# A nanobody on the surface of CutA

The binder covered a patch of helix, strand and loop on the divalent-cation tolerance protein CutA from Sphingomonadales, a surface mixing aromatic rings and prolines with charged side chains. Every structure and binding outcome described here was computed, and none was measured.

Target sequence: MSGIALVYTVFPNEESAKAAVKSALHDGFAACANIMAPCTSYYEWQGELQETIEVPVLIKTTSARADKLIERIERMHPYEVPAIVSWPVVRAPAAFARWVNEQTDI

Starting nanobody sequence: QVQLQESGGGLVQAGGSLRLSCAASGTVDSIYYTGWYRQAPGKERELVAGITSRGNTNYADSVKSRFTISRDNAKNTVYLQMNSLKPEDTAVYYCAAYLGEPRSPGYWGQGTQVTVSS

The two are predicted to dock like this:
């Protein structure tokens, strides 16, 4: 394990995604993030298939900071039950893993 | 179905204060999150502040300590108290609401102009 974790979520708009990412980076809960191109999302709600446009965000942090990052993203999220998930990173170049630790060691 | 009406915008001198209101009607009990957003001329729209139905708040760094978001459940209204206003706060201010469901569509108001003169 590289000691790095990814956190993934989707936002209803870019403005909310940017606000959450900037807040997390400012407070050292994350090292960097990608706000991706909008995607089409499908899900069932109350028996009906829904289709909507969402903004995916992938955030790089450490395993030690992942819970704090998730808490921050959840607090800033416009959805009551946002899809926020995390993966451990099995492998990364040592220099990148070190850089991520340095950005989140506050 | 939720409808939002902003009010309280206007012209104010730098250092002054304004209170914006976002009044909700329709299925207001379903609202989970209300956010204030702003767009200045030539700029991208940005989140200013948000509040959940549980009272959790968040703020953009540029307005922290100067702006306060609050909610009056009896009136189904969310307020943005803006103190120590600067010319840089000049923008159209929009409110938006998201319902308590996994992926709520956003319901947006039409916006209210705030102009801060030197």
């Amino acid at each position: 394990m590289s000691g790095i974790a990814l956190v993934y979520t989707v936002f209803p708009n870019e403005e909310s995604a940017k606000a959450a990412v900037k807040s997390a980076l400012h407070d050292g809960f994350a090292a960097c993030a990608n706000i991706m191109a909008p995607c089409t999302s499908y899900y069932e709600w109350q028996g009906e298939l829904q289709e909507t446009i969402e903004v995916p965000v992938l955030i790089k942090t450490t395993s030690a900071r992942a819970d704090k990052l998730i808490e921050r993203i959840e607090r800033m999220h416009p959805y009551e039950v946002p899809a926020i998930v995390s993966w451990p990173v099995v492998r990364a170049p040592a220099a990148f893993a070190r850089w991520v630790n340095e950005q989140t060691d506050i | 179905q939720v409808q939002l009406q902003e009010s309280g915008g206007g012209l104010v001198q730098a250092g002054g204060s304004l209170r914006l209101s976002c009044a909700a009607s329709g299925t207001v009990d379903s609202i989970y999150y209300t956010g204030w957003y702003r767009q200045a001329p030539g700029k991208e729209r940005e989140l200013v502040a948000g509040i959940t139905s549980r009272g959790n708040t968040n703020y953009a760094d540029s307005v922290k300590s100067r702006f306060t978001i609050s909610r009056d459940n009896a009136k189904n209204t969310v307020y943005l108290q803006m103190n120590s206003l600067k010319p840089e706060d000049t923008a159209v201010y929009y409110c938006a609401a998201y319902l308590g469901e996994p992926r709520s569509p956003g319901y947006w108001g039409q916006g209210t102009q705030v102009t801060v003169s030197s």

Numbering runs sequentially along each chain and follows no antibody scheme. The nanobody's framework lay against the target helix carrying E15, S16, K18 and A19. Its binding loops, the CDRs, met target R75 and M76, the P78–E80 loop, P12 and N13, and strand residues Y43, W45 and E54. Each variant was compared with the template, the best design up to that point. All changes were in the nanobody.

## The loops at P78, W45 and Y43

The first variant was Y33→G + R54→K. In CDR1, Y33 had rested on target P78, while R54 in CDR2 formed a salt bridge with target E80. The model judged this variant far less likely to bind and gave it no reliable pose. Glycine removed a ring that could stack on proline, though the changed reach of lysine may also have mattered.

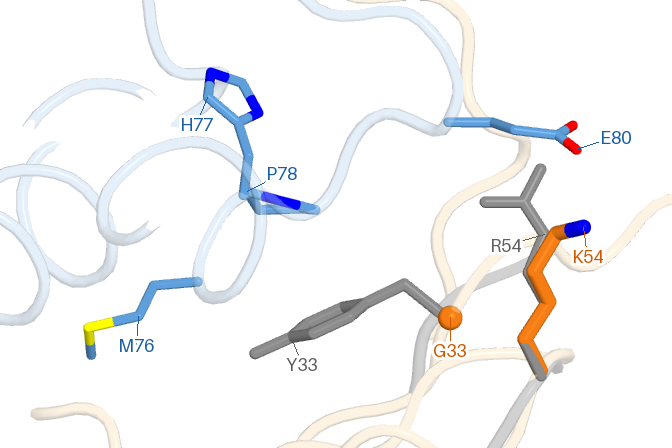
Y33→G + R54→K overlaid on the template pose near target P78 and E80, with old side chains gray, new ones orange and target residues blue. The close-ups each come from a single predicted structure, whose polar contacts are dashed; a bond that most other predictions lack is treated as absent in the text.

Y32→N + E101→T altered a CDR1 ring lying across target P78, Y79 and E80, and a CDR3 glutamate that touched and hydrogen-bonded to target W45. Binding became much less likely, by the model, and the pose was uncertain. Both replacements were shorter and may have left these surfaces uncovered.

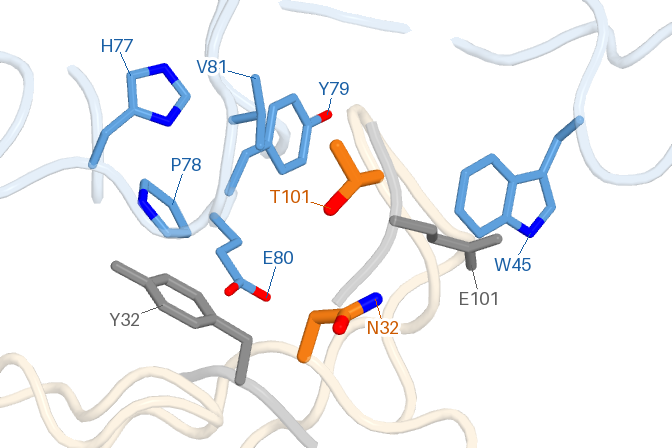
Y32→N + E101→T beside target W45, P78, Y79 and E80.

In CDR3, R103→F + S104→W introduced aromatic rings. R103 had lain against target Y43, E54 and Y79, with a salt bridge to E54 and a backbone hydrogen bond to Y43; S104 only grazed Y79. The predicted chance of binding fell sharply, with no dependable placement. Phenylalanine could not pair with E54, and tryptophan may have crowded the loop.

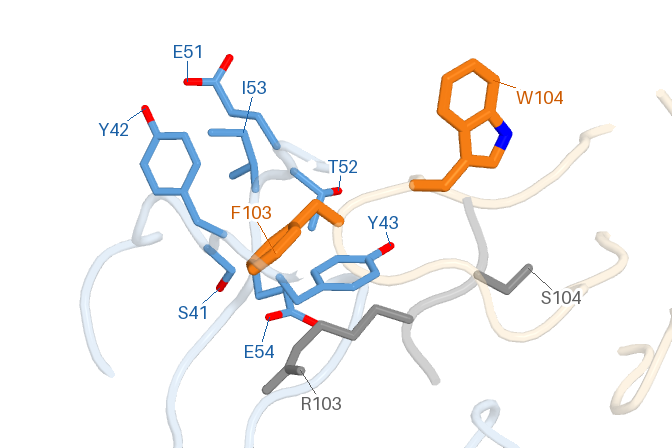
R103→F + S104→W overlaid on the template pose near target Y43, T52 and E54.

## The tyrosines beside P78

Y33→L + G100→D replaced the ring on target P78 and a CDR3 glycine that just brushed target E80. By the model, the pair was far less likely to bind, and no trustworthy pose emerged. Leucine lacked a flat face, while aspartate may have stiffened the loop or repelled E80.

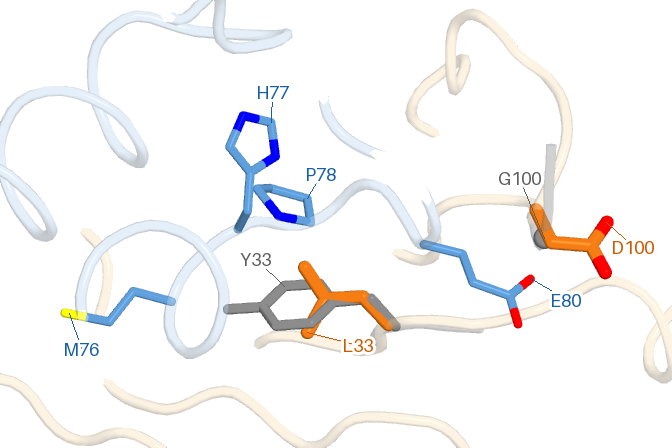
Y33→L + G100→D overlaid on the template pose near target P78 and E80.

Y33→I + R103→L put aliphatic side chains in place of the ring on target P78 and the arginine paired with target E54. The model made binding much less likely and could not settle on a pose. Hydrophobic bulk apparently did not substitute for the ring, the polar partner, or both.

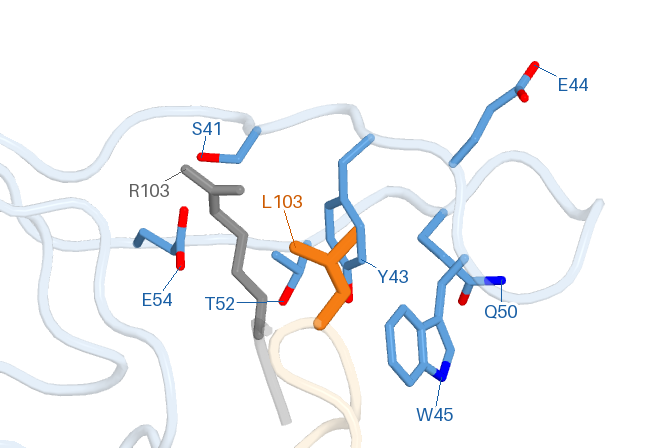
R103→L overlaid on the template pose near target Y43, W45 and E54.

Next came Y98→F + S104→R. At the base of CDR3, Y98 had contacted target P12 and P78 and hydrogen-bonded to N13, whereas S104 sat at the edge of target Y79. This variant was predicted to be far less likely to bind, and its placement was unresolved. The missing hydroxyl may have cost the N13 bond, or arginine may have fitted poorly.

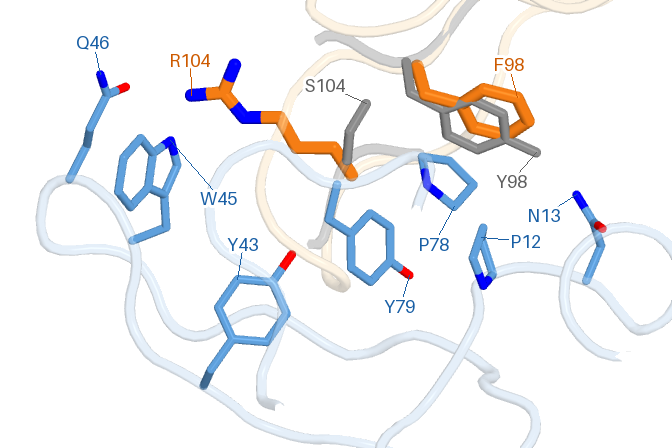
Y98→F + S104→R overlaid on the template pose near target P12, N13, P78 and Y79.

Y33→P + Y98→W changed both of these tyrosines on target P78. The modelled likelihood of binding dropped steeply, leaving no credible pose. Proline could have distorted the backbone, and tryptophan could have been too large beside target P12 and N13.

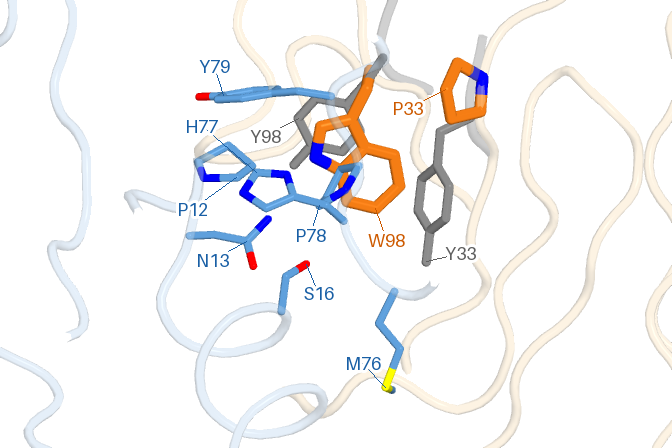
Y33→P + Y98→W overlaid on the template pose near target P12, N13 and P78.

Y33→W + Y98→F kept rings at the same P78-facing positions. Binding was much less likely by the model, again without a reliable pose. Aromatic character alone seemed insufficient; ring size or the hydroxyls may have counted too.

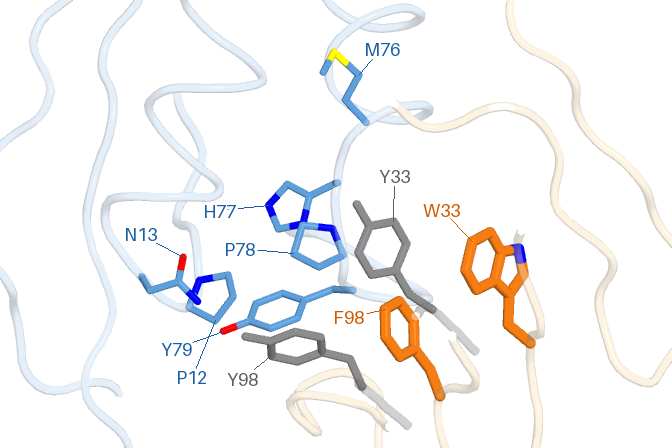
Y33→W + Y98→F beside target P12, N13 and P78.

## CDR2 at R75 and CDR3 at W45

T52→N + E101→R joined a CDR2 position with no steady target contact to the glutamate on target W45. The model found this variant far more likely to bind, and it became the template. N52 hydrogen-bonded to the backbone of target R75, and nanobody N56 now leaned on R75. R101 stayed against W45 without the former hydrogen bond, while R54 lost its salt bridge to target E80 and R103 its backbone bond to target Y43. The new CDR2 anchor may have helped, as may a positive charge near the W45 ring and acidic E80, but the effects were not separated.

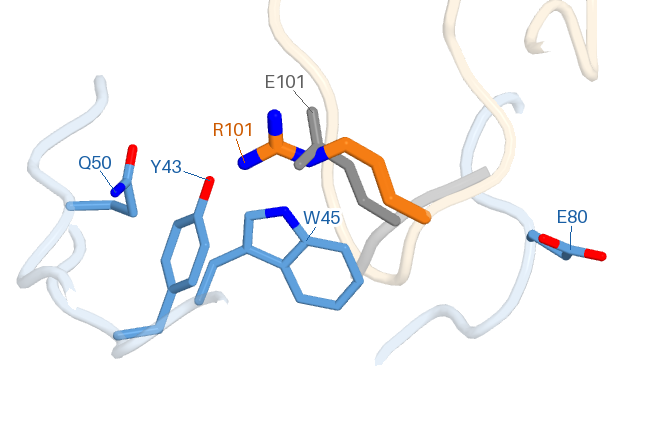
E101→R beside target Y43, W45 and E80.

Y33→F + R103→Y removed the hydroxyl from the ring on target P78 and replaced the arginine bridging to target E54. Relative to the new template, predicted binding was much less likely. F33 held no steady contact, and framework L47 lost a contact with target E15. Y103 touched target Y43 and E54 and made a backbone bond to Y43, but gave up Y79 and the salt bridge. Losses at either changed site could explain the decline.

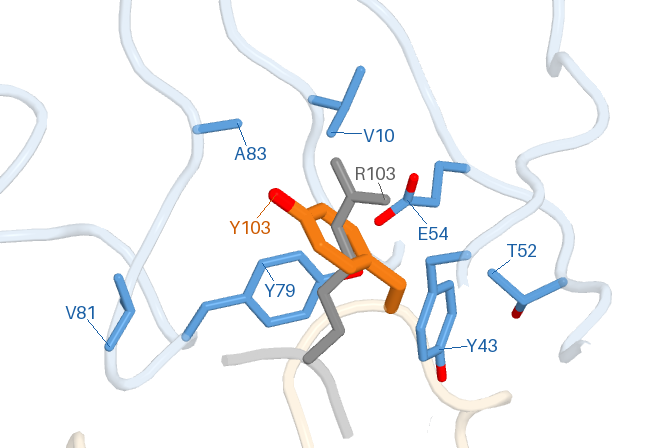
R103→Y beside target Y43, E54 and Y79.

N52→E + S104→I exchanged the asparagine bonded to the target R75 backbone and the serine skirting target Y79. The model rated binding far less likely and offered no convincing pose. Glutamate cannot normally donate a hydrogen bond to a backbone carbonyl, a possible cause, though the branched isoleucine could also have interfered.

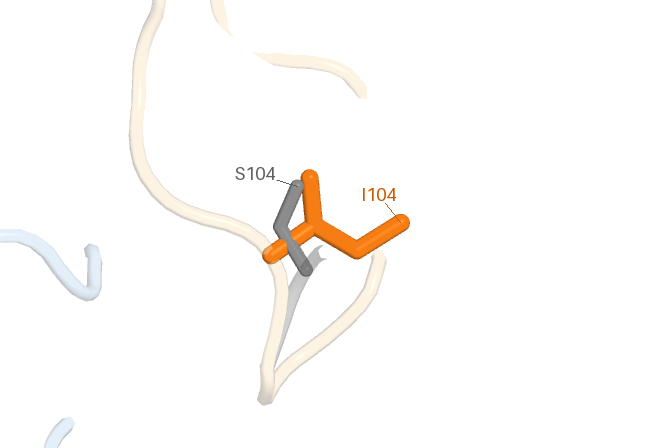
S104→I, with no target residue near enough to be drawn.

N52→T + R101→S restored the original threonine opposite target R75 and shortened the side chain on target W45. The computed chance of binding fell a long way. T52 only skimmed R75, and S101 left W45 for a glancing contact with target Y79. R103 regained its backbone bond to target Y43, while L47 lost target E15. The result supported the value of N52 and R101 together, without dividing the credit.

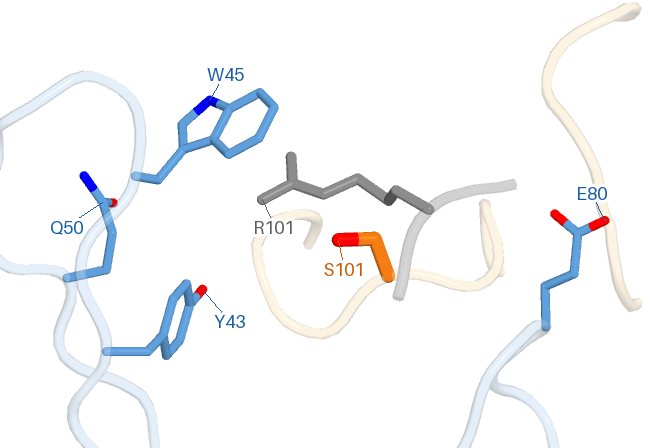
R101→S beside target Y43, W45 and E80.

V28→T + N56→D changed a CDR1 residue without steady target contact and the CDR2 asparagine resting on target R75. This variant was more likely to bind, by the model, and was carried forward with N52 and R101. T28 remained out of contact, D56 still lay on R75, and R101 gained a backbone hydrogen bond with target E80. A negative charge beside R75 plausibly helped, although no salt bridge appeared and T28 may have acted indirectly.

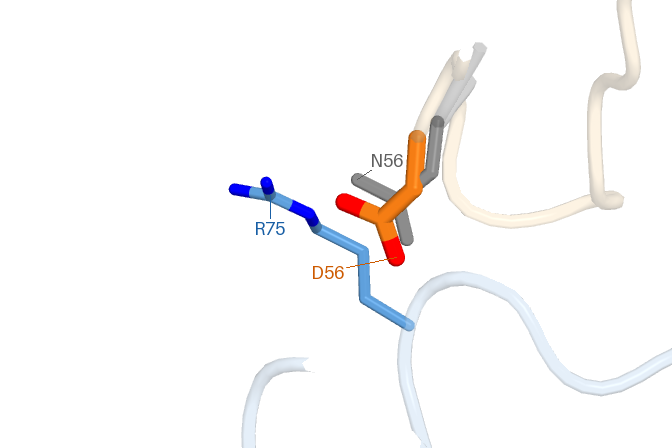
N56→D beside target R75.

## CDR1 along the P78–E80 loop

Y32→N + R101→S replaced the ring spanning target P78, Y79 and E80, along with the arginine touching target W45 and E80. By the model, binding was far less likely. N32 bonded to the P78 backbone and touched E80 but lost Y79, and S101 made no steady contact. The return of R103's backbone bond to target Y43 apparently could not offset the lost coverage.

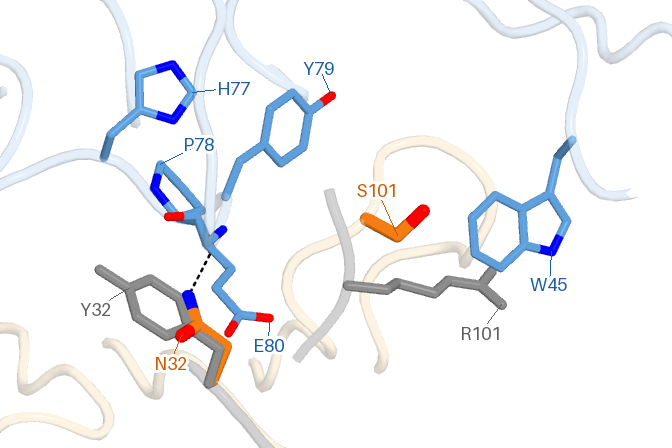
Y32→N + R101→S beside target W45, P78, Y79 and E80.

S30→G + Y32→N combined that same ring replacement with a change at a CDR1 serine lacking steady target contact. The model again made binding much less likely. N32 bonded to the target P78 backbone and touched E80, G30 stayed clear, and D56 gained a salt bridge with target R75. Losing the ring was the likelier cause, though glycine may have loosened the loop.

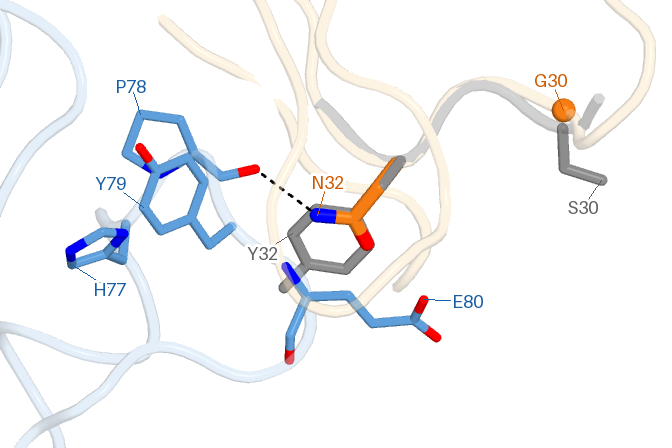
S30→G + Y32→N beside target P78, Y79 and E80.

Y32→H + P102→V altered the ring on target P78–E80 and the CDR3 proline against target W45. The predicted likelihood of binding declined greatly. H32 kept Y79 and E80 and bonded to the E80 backbone but left P78, while V102 traded W45 for target V81. Either lost contact, or the loss of proline's rigidity, could have been responsible.

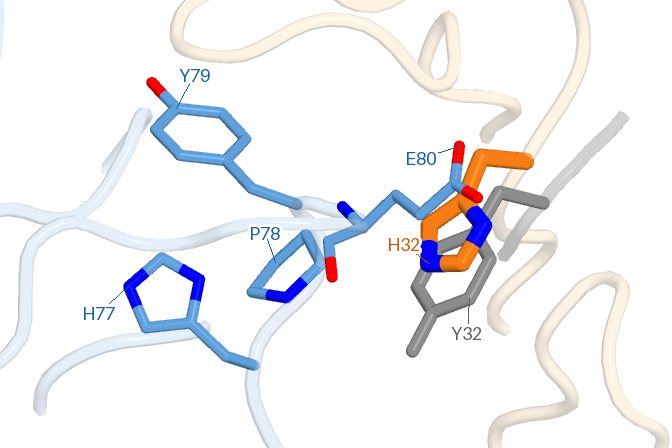
Y32→H beside target P78, Y79 and E80.

Y32→F + R103→S changed the ring on target P78–E80 and the arginine contacting target Y43, Y79 and E54. The model found this variant about as likely to bind as the template, which was retained. F32 preserved the tyrosine's contacts. S103 still touched Y43 and Y79 and hydrogen-bonded to E54 and, through its backbone, to Y43. R101 exchanged its backbone bond with E80 for a hydrogen bond to Y43. The Y32 hydroxyl and the R103 charge thus seemed dispensable, at least together.

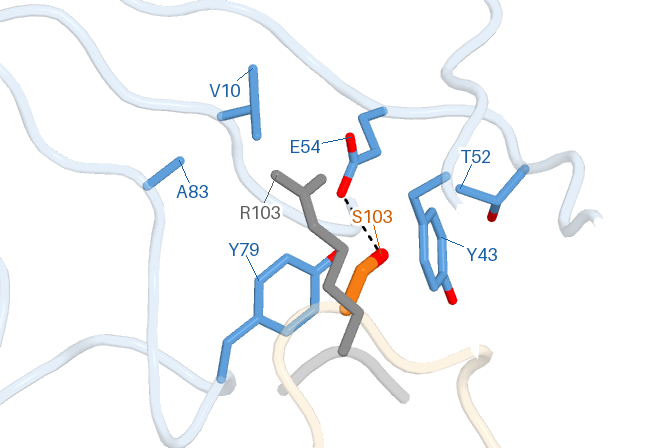
R103→S beside target Y43, E54 and Y79.

## The whole interface

The best design carried V28→T + T52→N + N56→D + E101→R. By the model it was far more likely to bind than the starting nanobody, although its interface was predicted with only moderate confidence.

Final nanobody sequence: QVQLQESGGGLVQAGGSLRLSCAASGTTDSIYYTGWYRQAPGKERELVAGINSRGDTNYADSVKSRFTISRDNAKNTVYLQMNSLKPEDTAVYYCAAYLGRPRSPGYWGQGTQVTVSS

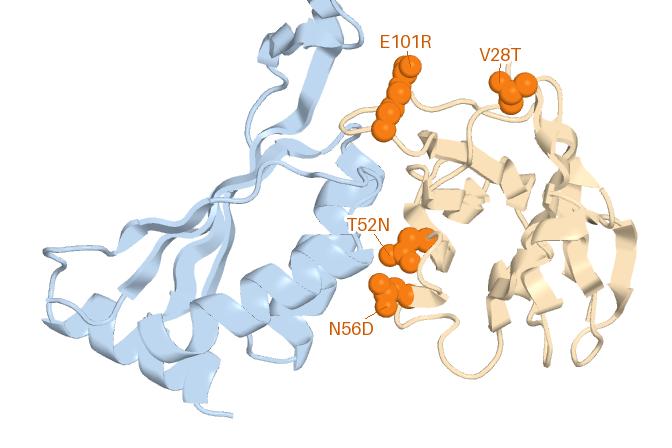
The final complex, with the target pale blue, the nanobody pale orange and side chains that differ from the start as orange spheres.

Because changes came in pairs, each positional preference is an inference. The predictions favored rings around target P78: tyrosine or phenylalanine at nanobody position 32, and tyrosine at 33 and 98. They favored N52 against the target R75 backbone with an acidic D56 nearby, and R101 with P102 over target W45. At position 103, arginine or serine supplied a polar partner for target E54. Framework Y37, E44, R45 and L47 lay on the target's E15–A19 helix but were never varied.

The predictions disfavored variants that shrank the ring at 32, replaced Y33 or Y98, shortened residue 101, or put a large hydrophobic side chain at 103 or a bulky one at 104. Overall, they favored keeping the target's prolines and aromatic rings covered while adding polar partners at R75.